Interviewer: The target is a PDZ domain-containing protein from Nephilidae, and the design is a 91-residue minibinder.

Target sequence: MSAKCIWVQLNGPPWGFRMKEEIKGDGASLVVSRVNSKGREQGLKEGDRVLSVNGQPTAEMTHADAQRVIRESSSGIELQIERYSI

Starting design: SLLLLGEYTVEEVKRHALELARELRRAAREGRNAEEEVRLMARALAWVQHKAKKKQRRRLFEAHKRASEDPPPREALLALAELVEEVVRAQ

Predicted starting complex, target first:
Amino acid sequence: MSAKCIWVQLNGPPWGFRMKEEIKGDGASLVVSRVNSKGREQGLKEGDRVLSVNGQPTAEMTHADAQRVIRESSSGIELQIERYSI
Amino acid sequence: SLLLLGEYTVEEVKRHALELARELRRAAREGRNAEEEVRLMARALAWVQHKAKKKQRRRLFEAHKRASEDPPPREALLALAELVEEVVRAQ
């Protein structure tokens, strides 16, 4: 198992991706579930786990609040994600 | 503190987190402002929170919140450093 931490800069809405809450074991995480060409060009992939939005850890906010912050942003945002590979 | 924009291995993130924990302890010991160290810790902290157990996450959240006060209590800086070390070393 291999994992990487990646910072992705998104340049403004439309953001080019969707997220879902994924519940496993004793926790839940915010996972990129769909990415279009804009999202891919900016560095996102389906399955990415979103760890922070504009420097704020998603663990410190509800997943609904994290989604709302992204949806309501009118300028660029920075996402920190974790990506697994085999 | 070297977490820049880009792509990092898990080992690089762990090393950075431990380095920042050391810097927080130093700042607390010296009675210095640690605003920059706390800001840089936030980048590593998202990963640390993601790996932490449920009870550790609550403690990390509270320590980070207190360490972000102006001025941060010395005890909050030390607690944040200790919790980060605890989580990272279990990985």

How does it sit?

Designer: The structures and binding effects here are all computed, not measured. Binder G6 and Y8 form backbone hydrogen bonds with target W7 and C5, while binder E7 makes a salt bridge to target K4. The binder's second helix, from R43 to K51, covers target L51, P57 and A59 and makes polar contacts with E78, Q80, E82 and Y84.

Interviewer: Is Q49M predicted to render the binder less effective?

Designer: No, more effective, so it carries forward. In the second helix, glutamine packs only against target A59, whereas methionine also reaches P57 and E60. A flexible, nonpolar chain seems to suit this patch.

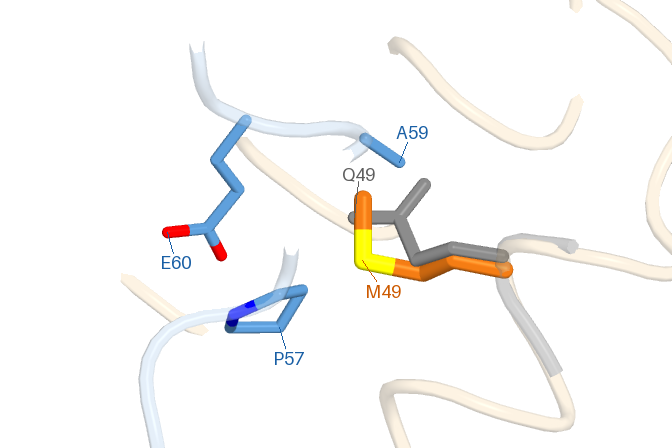
Q49M beside target P57, A59 and E60, with the old side chain gray, the new one orange and target residues blue. Throughout, dashed lines are the polar contacts of just the one model drawn; the discussion ignores those that don't recur across predictions.

Interviewer: Does H50R make it a weaker binder?

Designer: Yes, weaker in the prediction. Arginine keeps histidine's contact with target L51 and adds a hydrogen bond to S29, but brings positive charge near target R49. Repulsion may outweigh the new bond.

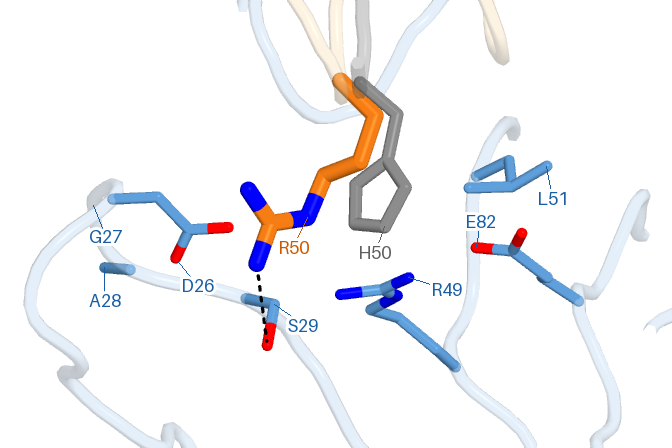
H50R with target S29, R49, L51 and E82.

Interviewer: Any binding penalty from E7I/V10F?

Designer: Yes, a large predicted penalty. The mutant has no reliable placement on the target. Isoleucine cannot make E7's salt bridge to target K4, and phenylalanine may crowd target A3, where V10 rests. Either could be responsible.

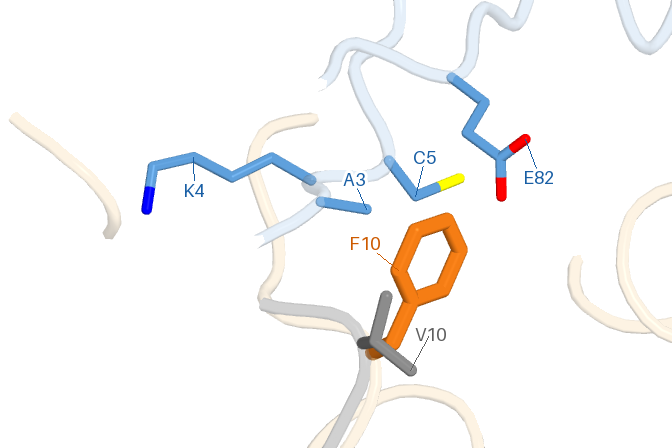
V10F with target A3, K4 and C5.

Interviewer: Is M49F a poorer binder than the best design so far?

Designer: Yes, it is modelled as poorer. Phenylalanine meets the same target P57, A59 and E60, and binder H64 even gains a hydrogen bond to E60. The contacts don't explain the loss; perhaps a rigid ring fits less comfortably.

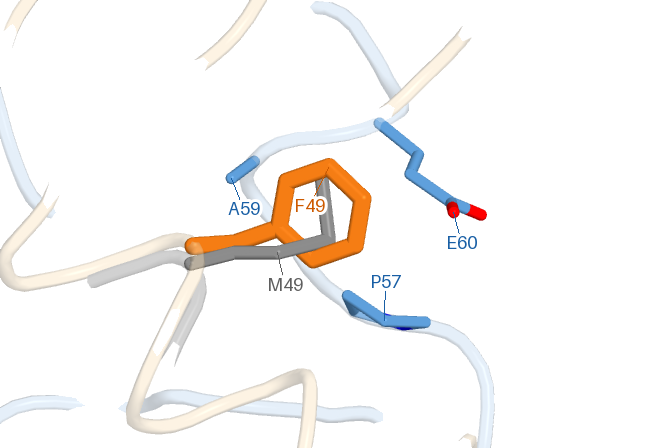
M49F with target P57, A59 and E60.

Interviewer: Tell me whether L2S/G6S gains or loses affinity.

Designer: It gains predicted affinity, and both mutations stay. In the opening loop, position 2 has no lasting target contact either way, and S6 keeps glycine's backbone bond to target W7. Binder V10 picks up target K4 while binder L5 loses its packing on W7. I can't credit either serine alone.

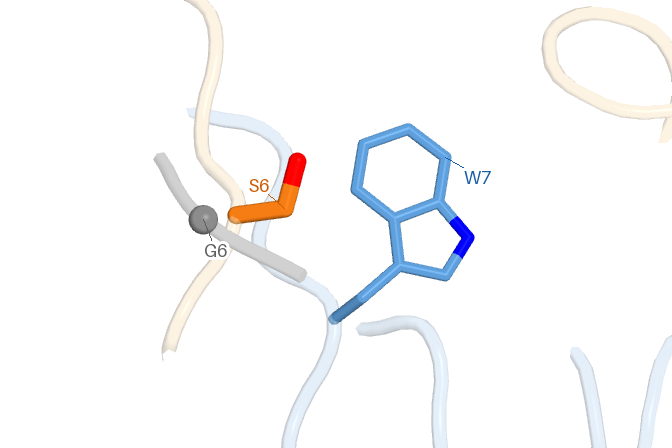
G6S beside target W7.

Interviewer: Does L3G render the binder less effective?

Designer: Yes, less effective, as computed. Neither leucine nor glycine now holds the target, but binder V10 loses target K4. Glycine may loosen the loop and unsettle the residues after it.

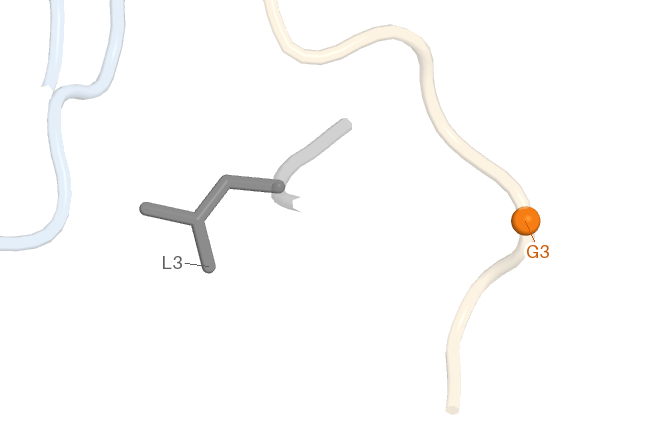
L3G, with the old binder laid onto the new pose and no target residue close enough to draw.

Interviewer: Does A76D make it a weaker binder?

Designer: No, a stronger one by prediction, and it is kept. Neither residue at this fourth-helix position makes steady target contact. Binder M49 firms up against target A59, but any benefit looks indirect, and its cause is unclear.

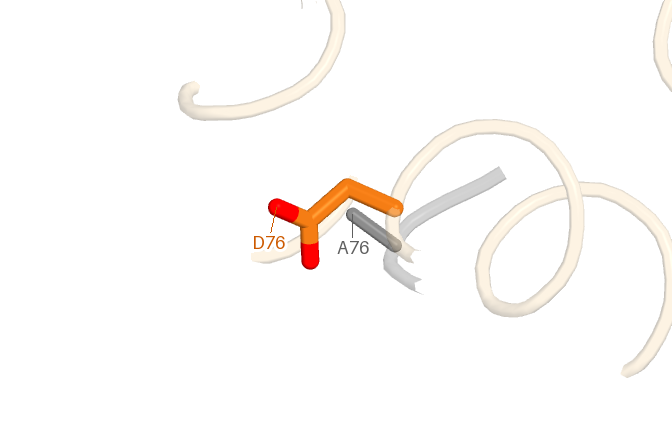
A76D, with no target residue close enough to draw.

Interviewer: Any penalty from Y8L/R43E?

Designer: Yes, a heavy computed one. In the binder's strand, leucine keeps tyrosine's backbone bond to target C5 and its packing against W7. R43 rests on target W7 and hydrogen-bonds to Q80's backbone, but glutamate only grazes them. That points toward R43E, though the mutations aren't separated.

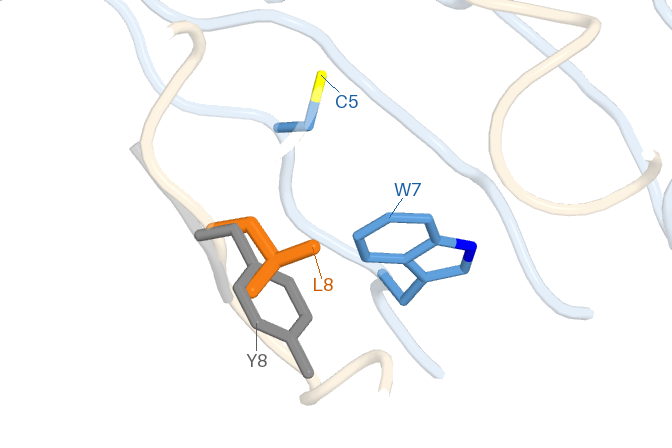
Y8L with target C5 and W7.

Interviewer: Is L5S/A46M a poorer binder than the best design so far?

Designer: Yes, much poorer in the model. Loop residue L5 only brushes target W7, so serine gives up little contact. At 46, methionine keeps target P57 but trades L51 for S52 and Q80, and binder M49 loses target A59. The bulk may displace the helix, though L5S could contribute.

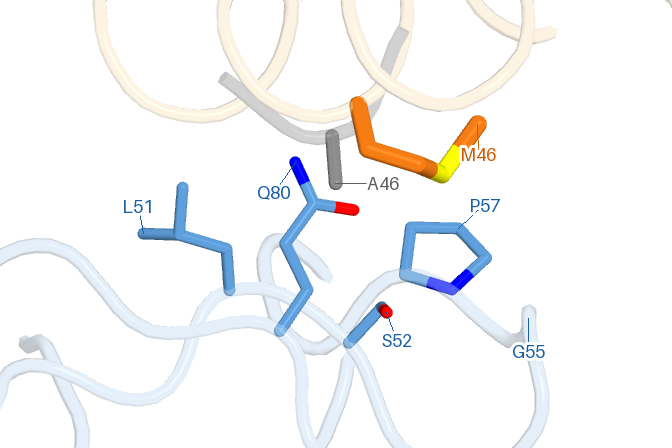
A46M with target L51, S52, P57 and Q80.

Interviewer: Tell me whether Y8V gains or loses affinity.

Designer: It gains predicted affinity and becomes the best design so far. Valine retains the backbone bond to target C5 and the packing against W7. With contacts unchanged, one possible explanation is that its branched side chain favors the strand shape.

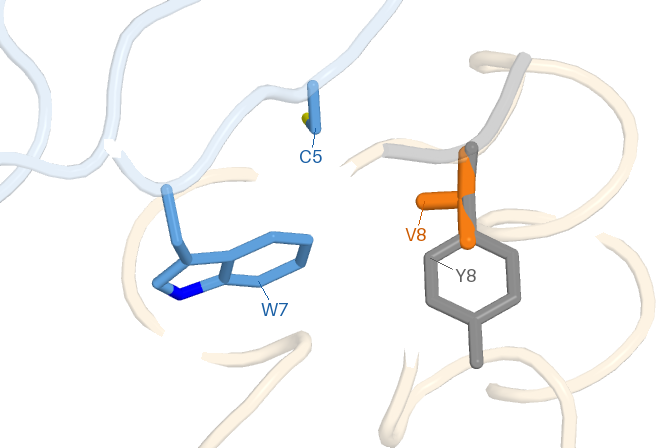
Y8V with target C5 and W7.

Interviewer: Does M49E render the binder less effective?

Designer: Yes, far less effective by prediction. Glutamate loses target A59 and sits near target E60, where like charges probably repel. Despite some new contacts elsewhere, binder V10 loses target K4 and its backbone bond to A3, and binder A46 leaves target L51.

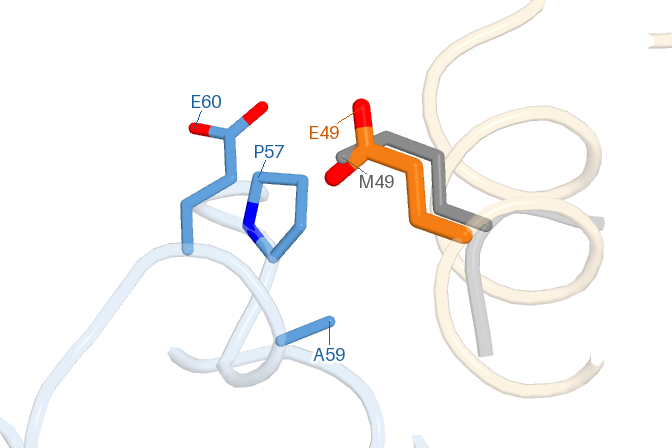
M49E with target P57, A59 and E60.

Interviewer: Does R43L/R57H make it a weaker binder?

Designer: Yes, it is expected to be much weaker. Leucine packs against target C5, W7 and Q80 but lacks arginine's hydrogen bond to Q80. In the third helix, histidine loses R57's faint contact with target A59 and E60. Binder H50 gains a bond to target E82, yet binder V10 and M49 each lose a contact. Both mutations remove positive charge near target glutamates, so either may matter.

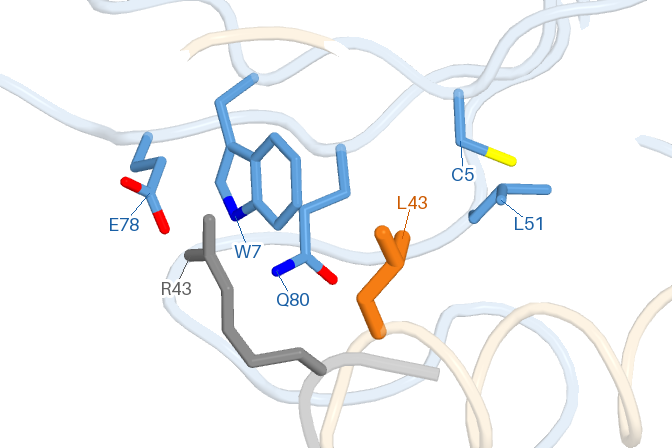
R43L with target W7, E78 and Q80.

Interviewer: Any penalty from S6L/R57L?

Designer: Yes, a large predicted penalty. L6 keeps the backbone bond to target W7 and adds packing there, while L57 settles against target A59. However, binder V10 loses target K4 and binder A46 loses target L51. The added nonpolar contacts may come at the expense of the overall fit, and neither leucine can be singled out.

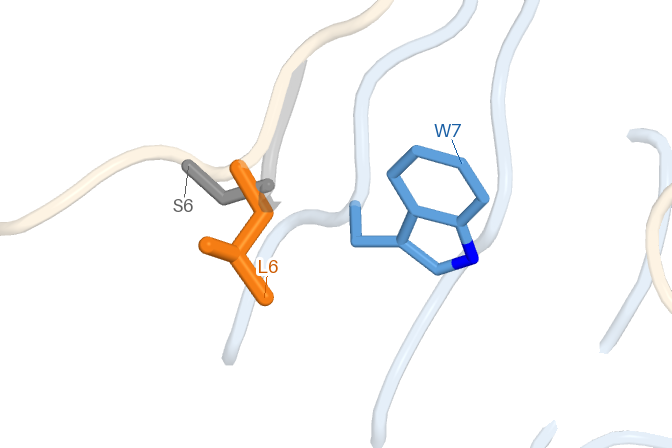
S6L beside target W7.

Interviewer: Is W47Y a poorer binder than the best design so far?

Designer: No, about equivalent as modelled, and tryptophan stays. Tyrosine still covers target C5 and L51, although the hydrogen bond to E82 goes and binder A46 loses target P57. Aromatic packing seems to matter more than that bond.

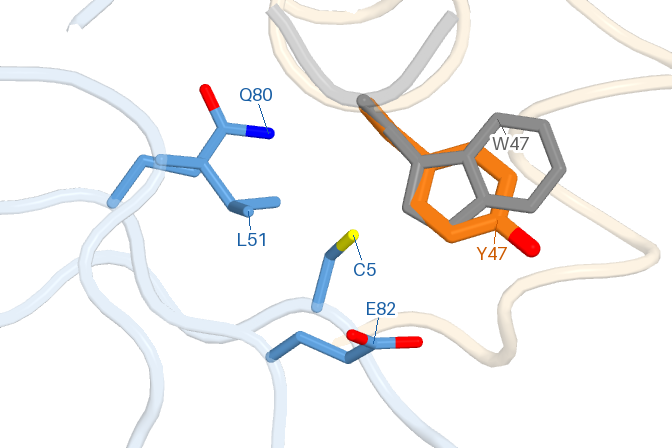
W47Y with target C5, L51 and E82.

Interviewer: Tell me whether R58K gains or loses affinity.

Designer: Neither; predicted affinity is about the same, so arginine remains. It only skims target E60 from the third helix, whereas lysine hydrogen-bonds to E60's backbone. Both are positive, and the extra bond apparently adds little.

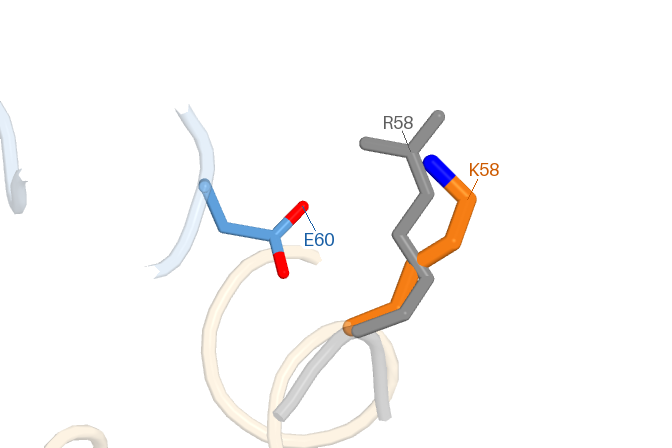
R58K beside target E60.

Interviewer: Does E7A/M49Y render the binder less effective?

Designer: Yes, much less effective, as computed. Alanine keeps target I6 but gives up the packing and salt bridge with K4. Tyrosine keeps target P57 and A59 but loses E60. Both could contribute.

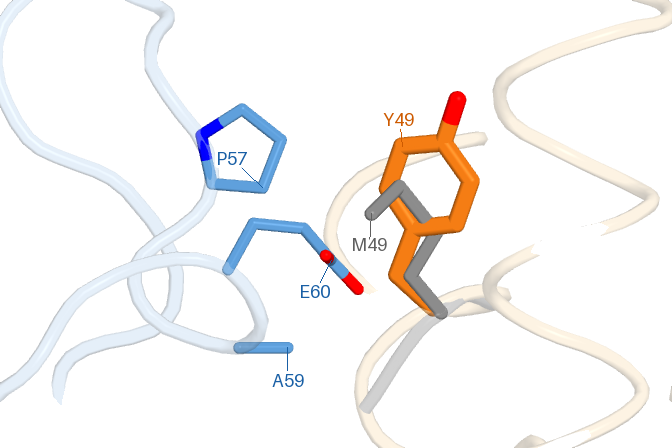
M49Y with target P57 and A59.

Interviewer: Which design comes out best overall?

Designer: The one carrying L2S/G6S/Y8V/Q49M/A76D. It is predicted to bind far better than the start, with a confidently modelled interface.

Final design: SSLLLSEVTVEEVKRHALELARELRRAAREGRNAEEEVRLMARALAWVMHKAKKKQRRRLFEAHKRASEDPPPREDLLALAELVEEVVRAQ

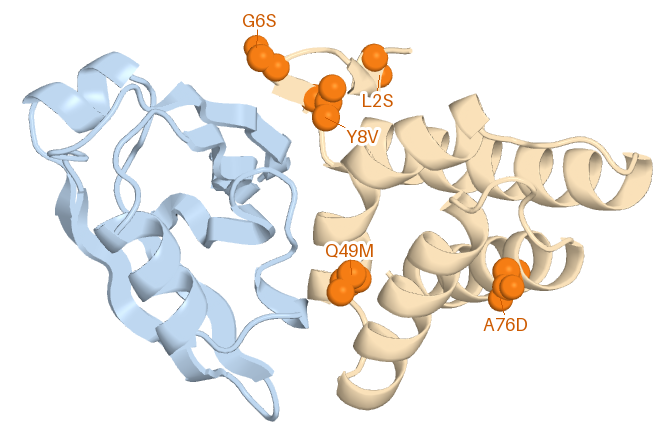
The whole final complex, with the target pale blue, the binder pale orange and side chains that differ from the start as orange spheres.

Interviewer: What does this target want from a binder?

Designer: The predictions favor backbone pairing from binder positions 6, 8 and 10 to target W7, C5 and A3, with valine preferred to tyrosine at 8. Along the second helix, they favor an aromatic at 47 over target C5 and L51, histidine over arginine at 50, and flexible, nonpolar methionine at 49. Binder K51 holds target E82 and Y84, though no mutant tests it.

They also lean toward keeping E7 for target K4, R43 for target W7 and Q80, R57, and small residues at 6, 10 and 46, but that evidence comes from paired mutations. They disfavor glycine at 3, phenylalanine at 49, and like charges facing target R49 or E60.